Researcher: The target is a DUF433 domain-containing protein from the Bacteroidota/Chlorobiota group.

Target sequence: MNYGAINIDYETMGGTPVFTGTRVPIQTLFDYIEGGDDLNEFLDDYPTVLKEVAIQVLEMAKKTLTNEKMLYENFAG

Starting antibody Fv, each chain numbered sequentially: VH: QVQLQESGPGLVKPSQTLSLTCSFSGFSGSTRLHDWGWIRQPSGKGLEWLAYIDYYDNIVYNPSLKSRLTISKDTSKNQVSLKITSVTAADTAVYFCARITPEAVAYWGQGTLVTVSS VL: DIQMTQSTSSLSASVGDRVTITCRASQRIDNILAWYQQKPGKAVKLLIYYANKLESGVPSRFSGSGSGTDYTLTISSLQQEDFATYFCQQAYDYPWTFGQGTKLEIK

The two are predicted to dock like this:
């Protein structure tokens, strides 16, 4: 299943979401940012991830989190 | 510059446990989110992947050796370690530690020779 | 296990030559293939990953190509420092496996 910048393939990565065209988990980018490391440090360490693809993933997250309806539908208890 | 340096006993007797430590340095950023592994090369033979540990501490061993291998890391000391129990002459090799990504071995250590002999 | 075969164990060439080293996988590996350079007394160095991506700091005379089961490393104009042993490696499926190596020697 491909979501533009995100790919899920149950046969190769057990269904772990990865950056399209790579085997690098989406979670790894967020682990860098949450630990105080920046986007360029992540890209240097995982060079198969193109900068524009990483930015697309960040934009997907931003769109969800800055939309009141989407916040309510996905995170309201 | 990135450096990975293996440290080991040089000589180990059969049936003993082989212990290796790798010290890593020279990365421009934090290594807390890096994955690490071990590879060996017996004399005149091909490279054999042994073990990998990711930054969440998930571990994968080469199935042919899995019961004898233990990989661990101590990121506070910039170290990754490997133990091989019950060694035989077949375990004689140059041992490399490695920084690993999902697609390749990004950096290799210089290698350390371990000989298993009586 | 996926077997990686480098059919040529040794290759002689001169400085300035174009050199091609081949690697075959026993099954398709979706371009999850890397090339390494090994010299005596030096750490093994990654050259190419994901079949055709050049590692940072590796000279542009190195290139990788191929797909499916058949992959190549090309050195477009051989330099003195390129005499070494070259290994391919698949990271598609566990356990990761390496080719036997191709030693590139000065003619």
């Amino acid at each position: 299943m491909n979501y533009g910048a995100i790919n899920i393939d149950y046969e190769t990565m057990g269904g772990t979401p990865v950056f399209t065209g790579t085997r690098v988990p989406i979670q790894t980018l967020f682990d860098y940012i949450e630990g105080g490391d920046d986007l360029n440090e992540f890209l240097d360490d995982y060079p198969t991830v193109l900068k524009e693809v990483a930015i697309q993933v960040l934009e997907m997250a931003k769109k969800t989190l800055t939309n009141e309806k989407m916040l309510y539908e996905n995170f309201a208890g | 510059q990135v450096q990975l340096q293996e440290s080991g006993p040089g000589l180990v007797k059969p049936s003993q446990t082989l212990s290796l430590t790798c010290s890593f340095s020279g990365f421009s950023g934090s290594t807390r989110l890096h994955d690490w592994g071990w590879i060996r090369q017996p004399s005149g033979k091909g490279l054999e992947w042994l073990a990998y540990i990711d930054y969440y501490d998930n571990i994968v061993y080469n199935p042919s050796l899995k019961s004898r291998l233990t990989i661990s890391k101590d990121t506070s000391k910039n170290q990754v370690s490997l133990k091989i129990t019950s060694v035989t002459a077949a375990d004689t090799a140059v041992y490399f530690c490695a920084r690993i990504t999902p697609e390749a071995v990004a950096y290799w250590g210089q290698g350390t020779l371990v000989t298993v002999s009586s | 296990d996926i077997q990686m075969t480098q059919s040529t164990s040794s290759l002689s060439a001169s400085v300035g030559d174009r050199v091609t080293i081949t690697c075959r996988a026993s099954q398709r590996i979706d371009n999850i293939l890397a090339w390494y350079q090994q010299k005596p007394g030096k750490a093994v160095k990654l050259l190419i990953y994901y079949a055709n991506k050049l590692e940072s700091g590796v000279p542009s005379r190195f290139s990788g190509s191929g797909s499916g089961t058949d992959y190549t490393l090309t050195i477009s104009s051989l330099q003195q420092e390129d005499f070494a042993t070259y290994f391919c490696q698949q990271a598609y499926d566990y356990p990761w496996t390496f080719g036997q190596g191709t030693k590139l020697e000065i003619k």

Modeller: Every structure and binding effect here is computed, and none is measured.

Researcher: The first step changes light chain (LC) isoleucine 32 to valine and tyrosine 92 to tryptophan. Does that give better affinity than the starting design?

Modeller: Yes, predicted affinity is better, and this becomes the current lead. LC Val32 rests against target Arg23, as isoleucine does. LC Trp92 keeps the backbone hydrogen bond to that arginine, and its larger ring reaches target Thr12. The LC Ala91 backbone also gains a bond to Arg23. Either change could be responsible.

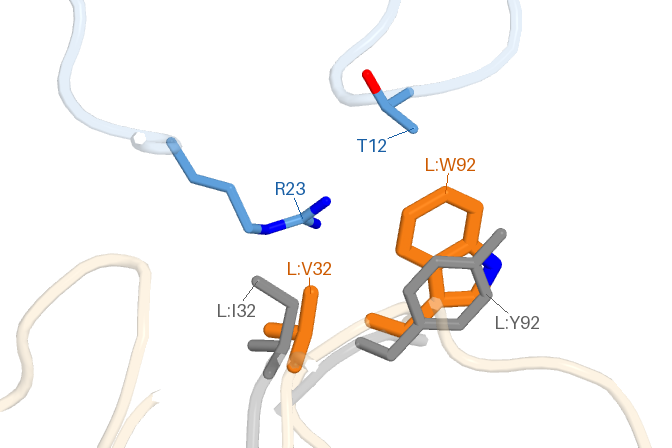
LC tyrosine 92 to tryptophan and isoleucine 32 to valine, with old side chains gray, new ones orange, and target Thr12 and Arg23 blue. Only one of the repeated predictions is pictured each time, with dashes for its possible hydrogen bonds; the text follows the consensus of the predictions, so the two can differ.

Researcher: I need something at least as good as the current lead. Does changing heavy chain (HC) leucine 33 to phenylalanine, tyrosine 56 to arginine and isoleucine 100 to methionine clear that bar?

Modeller: Yes, it is predicted to surpass it, so all three carry forward. HC Phe33 keeps leucine's contacts with target Asp31, Tyr32 and Tyr46. HC Arg56 holds target Gln27 but gives up tyrosine's bond to Asp31, and neither residue at HC 100 makes lasting contact. Added positive charge may suit this acidic surface, though the contacts don't explain the gain.

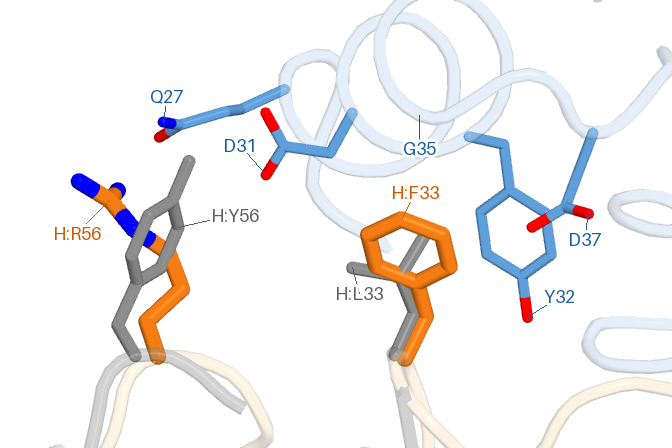
HC leucine 33 to phenylalanine and tyrosine 56 to arginine, with target Gln27, Asp31 and Tyr32.

Researcher: Does HC histidine 34 to methionine make a stronger binder?

Modeller: Yes, it is modelled as stronger, and it stays. Methionine loses histidine's hydrogen bond to target Asp45 but still lies against it, while neighbouring HC Phe33 gains contact with target Gly35. A flexible side chain may let this loop settle more closely.

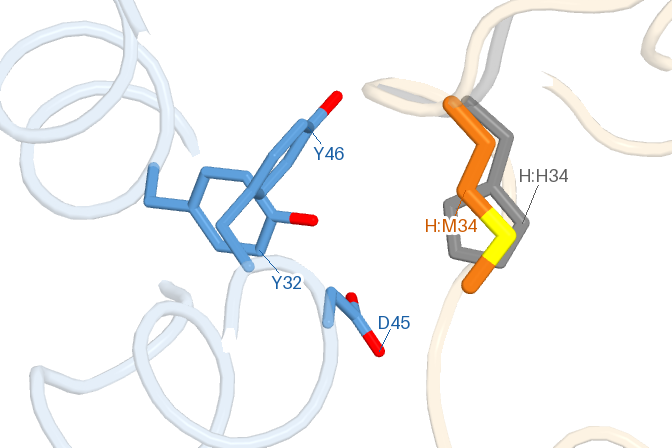
HC histidine 34 to methionine, with target Tyr32, Asp45 and Tyr46.

Researcher: Is HC proline 102 to tryptophan, with glutamate 103 to leucine, bad news for binding?

Modeller: Yes, predicted binding suffers badly, so the pair is dropped. In the current lead, the proline nestles against target Arg23 and Tyr46, and the glutamate bonds to target Thr48 and the Arg23 backbone. The variant cannot be placed reliably. Tryptophan may crowd the site, and leucine's side chain cannot form those bonds.

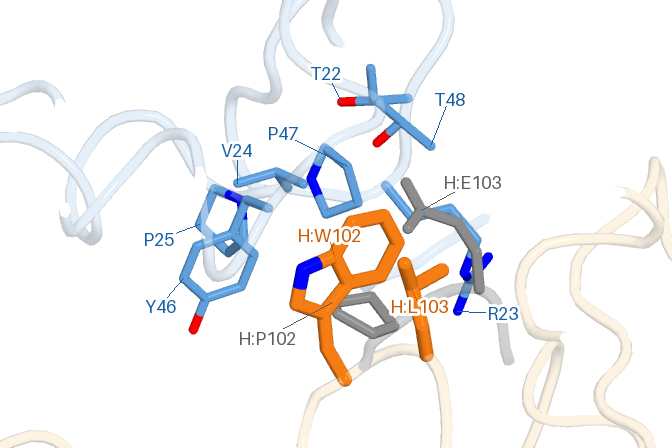
HC proline 102 to tryptophan and glutamate 103 to leucine, with target Arg23, Tyr46 and Thr48.

Researcher: What happens with HC tyrosine 55 to tryptophan?

Modeller: Binding is expected to deteriorate sharply, so tyrosine stays. It both touches and hydrogen-bonds to target Thr28 and Asp31. Tryptophan is bulkier and lacks the hydroxyl, which may be why no dependable binding arrangement emerges.

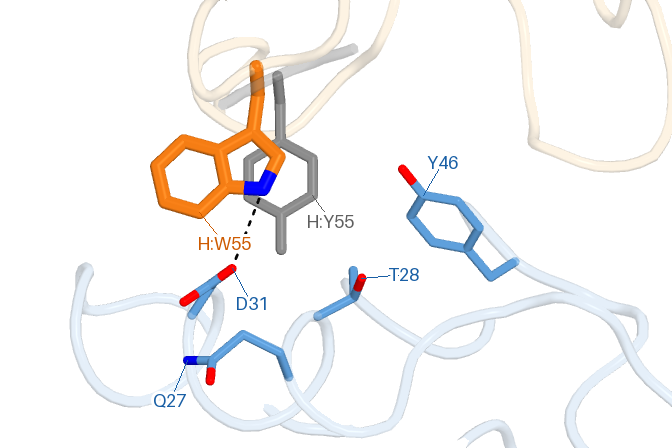
HC tyrosine 55 to tryptophan, with target Thr28 and Asp31.

Researcher: Does HC glutamate 103 to aspartate improve affinity?

Modeller: No, computed affinity is far poorer, and glutamate remains. Aspartate keeps the charge but is one carbon shorter, so it may reach target Thr48 and the Arg23 backbone less comfortably. The modelled complex is too uncertain to confirm that.

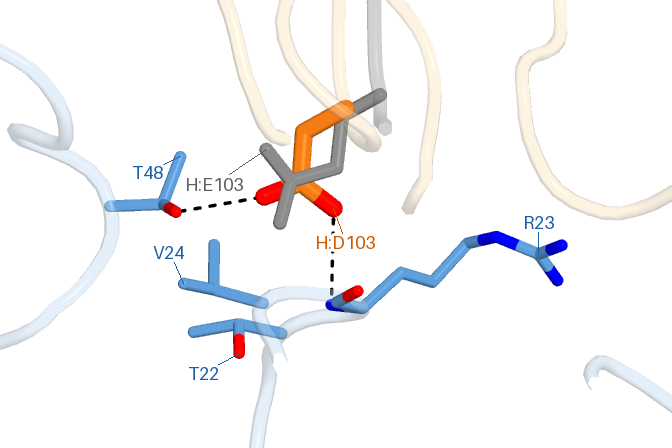
HC glutamate 103 to aspartate, with target Arg23 and Thr48.

Researcher: Is HC arginine 32 to glutamine at least as good as the current lead?

Modeller: Yes, it roughly matches it in predicted binding, but isn't adopted. Arginine forms a salt bridge with target Asp37 and bonds to the Gly35 backbone, whereas glutamine only grazes both. LC Tyr49 meanwhile gains contact with target Pro47. The salt bridge appears dispensable here.

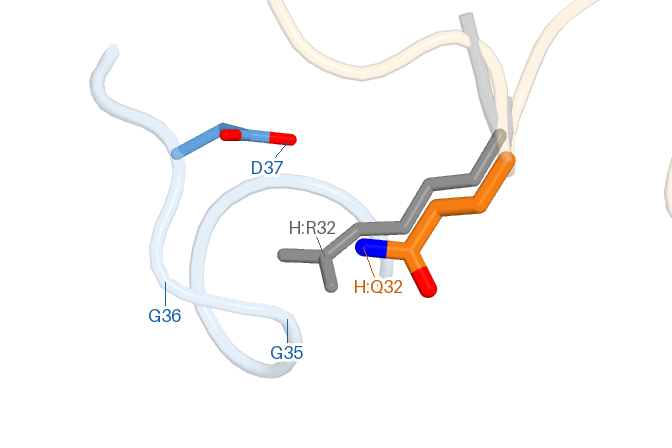
HC arginine 32 to glutamine, with target Gly35 and Asp37.

Researcher: Is the binder stronger with HC serine 30 to tyrosine, proline 102 to tyrosine and glutamate 103 to serine?

Modeller: No, it is predicted to be much weaker, and none is kept. HC Ser30 bonds to target Glu41 through its backbone, which tyrosine could in principle do too. Disturbing HC Pro102 and Glu103 beside target Arg23 seems the likelier cause, but there is no trustworthy structure and the changes come together.

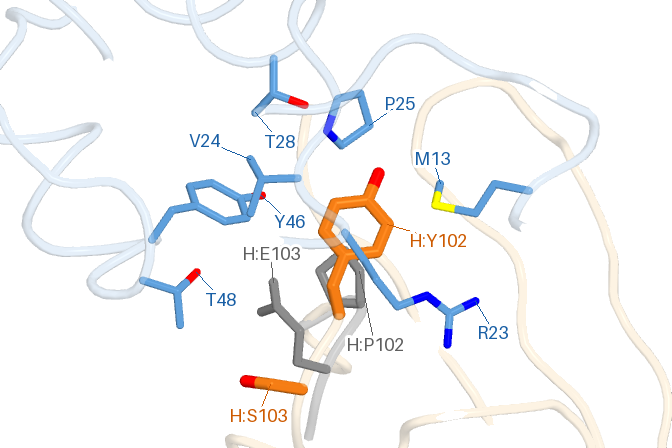
HC proline 102 to tyrosine and glutamate 103 to serine, with target Arg23, Tyr46 and Thr48.

Researcher: Do LC valine 32 to isoleucine and tyrosine 49 to methionine hurt binding?

Modeller: No, the predicted effect is neutral, and the current lead stands. Isoleucine still meets target Arg23, and methionine, at a framework position, takes over tyrosine's contact with target Thr48. Extra contacts elsewhere with target Gly21, Thr22 and Tyr46 bring no net benefit.

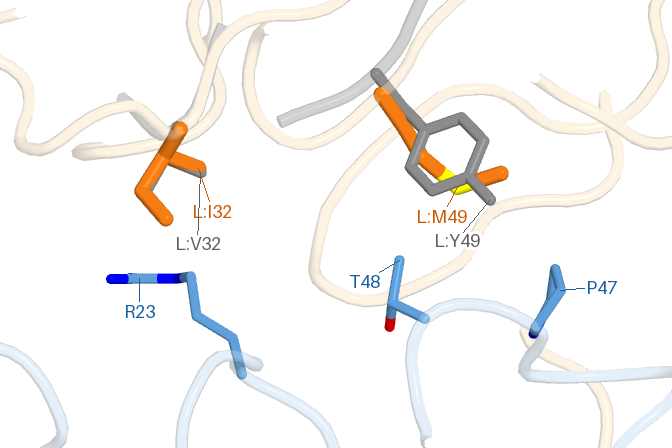
LC tyrosine 49 to methionine and valine 32 to isoleucine, with target Arg23, Pro47 and Thr48.

Researcher: What does HC threonine 101 to tyrosine do?

Modeller: Modelled binding deteriorates greatly, so threonine stays. It only brushes target Asp45, yet with tyrosine the antibody finds no convincing placement. A large ring may not fit here, or may distort the loop carrying HC Pro102 and Glu103.

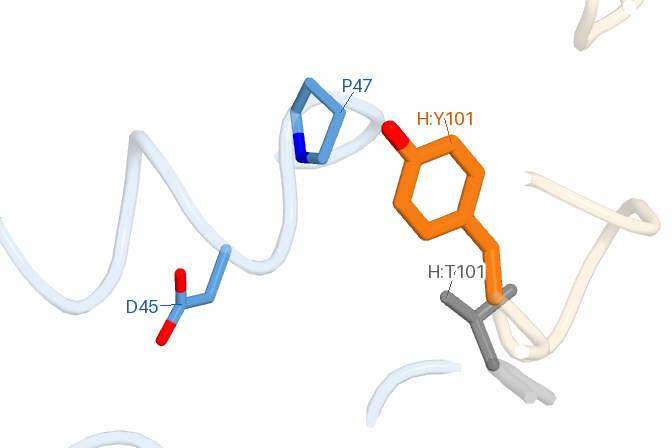
HC threonine 101 to tyrosine, with target Asp45 and Pro47.

Researcher: Does HC alanine 104 to methionine give better affinity?

Modeller: Yes, predicted affinity improves, and methionine joins the current lead. Alanine has no stable contact, and methionine only skims target Pro47 and Thr48. However, HC Thr101 now meets target Tyr46, LC Tyr49 meets target Pro47, and LC Tyr50 bonds to the target Gly21 backbone. Methionine may help by supporting the residues around it.

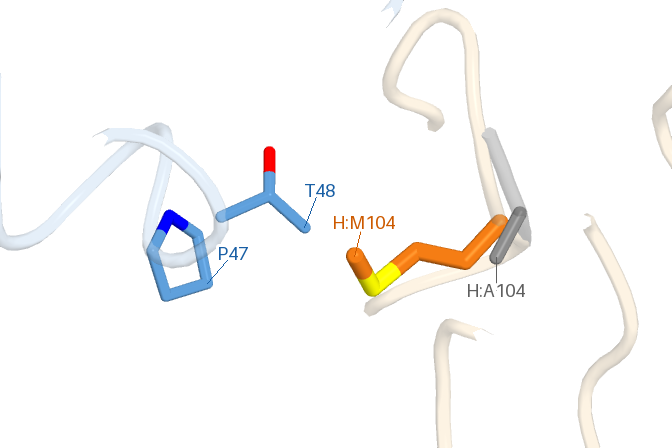
HC alanine 104 to methionine, with target Pro47 and Thr48.

Researcher: Does reverting HC methionine 34 to histidine and arginine 56 to tyrosine at least match the current lead?

Modeller: No, its predicted binding falls short, and it is set aside. Histidine regains its hydrogen bond to target Asp45, and tyrosine its bond to target Asp31. Such bonds may not repay the cost of stripping water from charged groups.

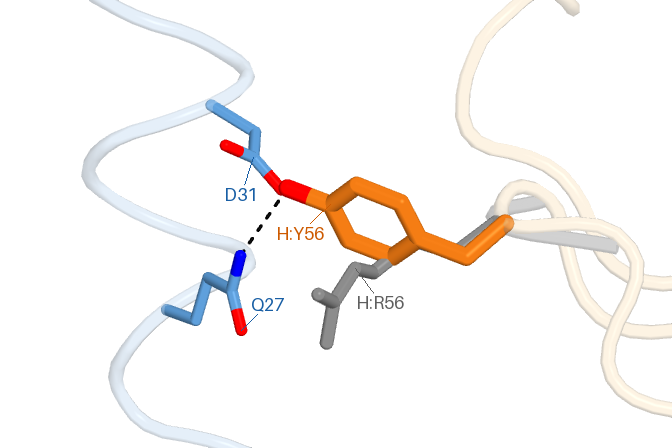
HC arginine 56 to tyrosine, with target Gln27 and Asp31.

Researcher: This step changes HC phenylalanine 33 to leucine and glutamate 103 to aspartate. Is it stronger?

Modeller: No, it is modelled as weaker, and neither is kept. Leucine loses contact with target Gly35, and HC Arg32 lets go of target Gly35 and Asp37. Aspartate does bond to target Arg23 and Thr48 here, so the shorter acid can reach in this background, though perhaps at some cost to the loop's fit.

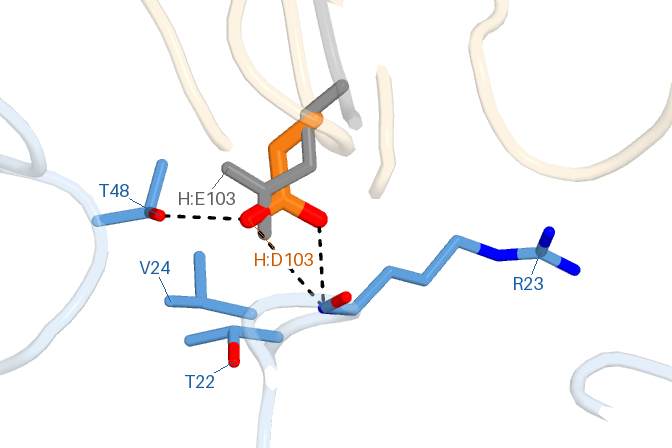
HC glutamate 103 to aspartate, with target Thr22, Arg23 and Thr48.

Researcher: Is HC proline 102 to methionine, with LC alanine 91 to aspartate, bad news?

Modeller: Yes, computed binding suffers heavily, and both are discarded. Methionine touches target Met13 and makes a backbone bond to Arg23, but loses proline's snug contact with Arg23 and Tyr46. LC Asp91 forms no salt bridge with target Arg23, and LC Tyr50 loses its bond to target Gly21. Proline's rigid ring may matter, although this step doesn't isolate it.

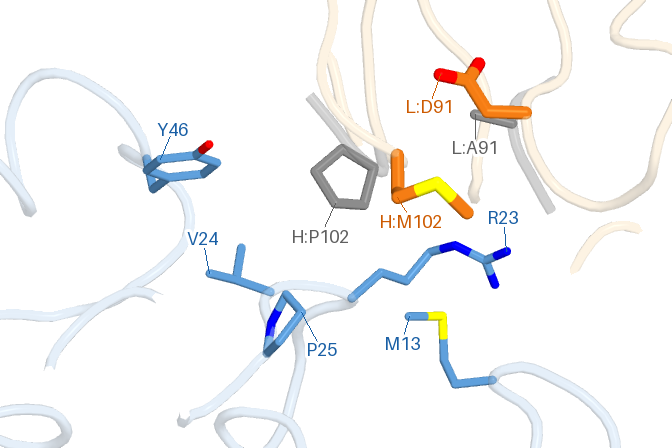
HC proline 102 to methionine and LC alanine 91 to aspartate, with target Met13, Arg23 and Tyr46.

Researcher: What happens with HC arginine 32 to serine and arginine 56 to tyrosine?

Modeller: Binding is expected to fall steeply, so both arginines stay. Tyrosine adds a bond to target Asp31, but serine abandons target Gly35 and Asp37. That loop's bonds to target Glu41 rearrange, HC Tyr55 lies less closely against target Asp31, and HC Pro102 leaves target Tyr46. Since glutamine is tolerated at HC 32, this wider shift may matter more than the salt bridge.

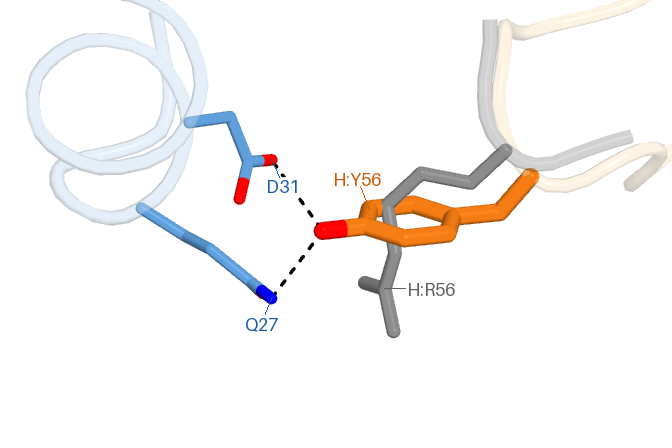
HC arginine 56 to tyrosine, beside target Gln27 and Asp31.

Researcher: Does HC arginine 99 to glutamate improve affinity?

Modeller: No, predicted affinity is far poorer, and arginine remains. Its bond to the target Asp45 backbone disappears, as does the bond from HC Ser30 to target Glu41. Glutamate plausibly faces repulsion from this acidic stretch.

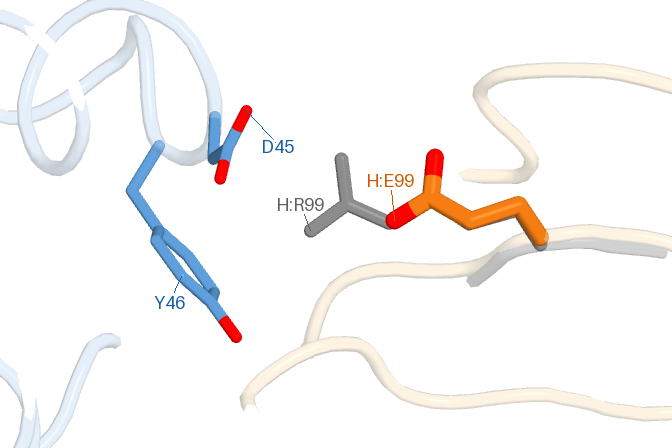
HC arginine 99 to glutamate, with target Asp45 and Tyr46.

Researcher: Do HC phenylalanine 33 to serine and arginine 56 to serine clear the current lead's bar?

Modeller: No, modelled binding falls far short, and neither carries forward. HC Ser33 retains target Tyr32 and the backbone bond to Tyr46, but loses Asp31 and Gly35. HC Ser56 loses target Gln27, although HC Tyr55 picks it up. The small side chains probably leave too much of the target helix uncovered.

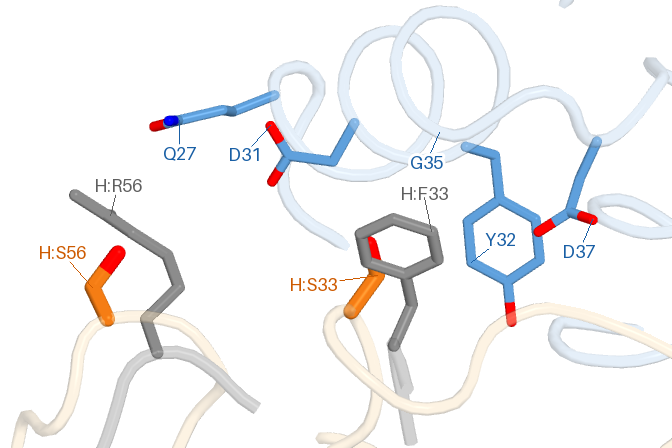
HC phenylalanine 33 to serine and arginine 56 to serine, with target Gln27, Asp31, Tyr32 and Gly35.

Researcher: Which design is best overall?

Modeller: The one with LC Val32 and Trp92 plus HC Phe33, Met34, Arg56, Met100 and Met104. It is predicted to bind far better than the start, with a confidently modelled interface.

Final sequence: VH: QVQLQESGPGLVKPSQTLSLTCSFSGFSGSTRFMDWGWIRQPSGKGLEWLAYIDYRDNIVYNPSLKSRLTISKDTSKNQVSLKITSVTAADTAVYFCARMTPEMVAYWGQGTLVTVSS VL: DIQMTQSTSSLSASVGDRVTITCRASQRIDNVLAWYQQKPGKAVKLLIYYANKLESGVPSRFSGSGSGTDYTLTISSLQQEDFATYFCQQAWDYPWTFGQGTKLEIK

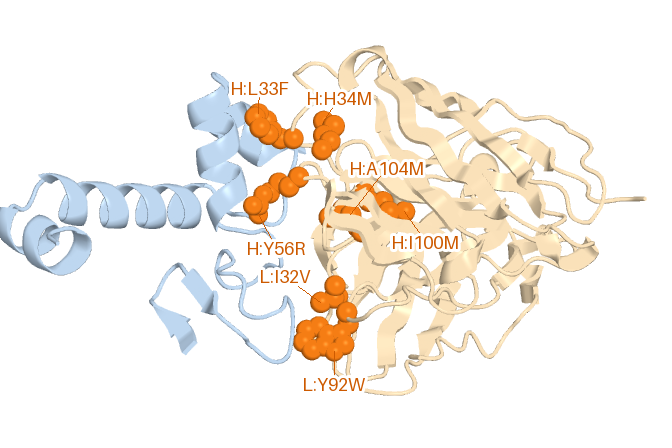
The final complex, with the target pale blue, the binder pale orange and side chains that differ from the start as orange spheres.

Researcher: What does this target want from a binder?

Modeller: The predictions favor compact HC Pro102 against target Arg23 and Tyr46, with the longer acid, HC Glu103, bonding to target Arg23 and Thr48. Along the target's acidic helices, they favor a large hydrophobic residue at HC 33, tyrosine at HC 55, and arginine at HC 99 and probably HC 56. Methionine helps at both HC 34 and HC 104, apparently indirectly, while LC Val32 and Trp92 cover target Arg23. HC 32 and LC 49 allow some variation.

They disfavor extra bulk at HC 55 and HC 101, negative charge at HC 99, and a shorter acid at HC 103. Replacing HC Pro102 or shrinking HC Phe33 also looks risky, though that evidence comes only from combined changes.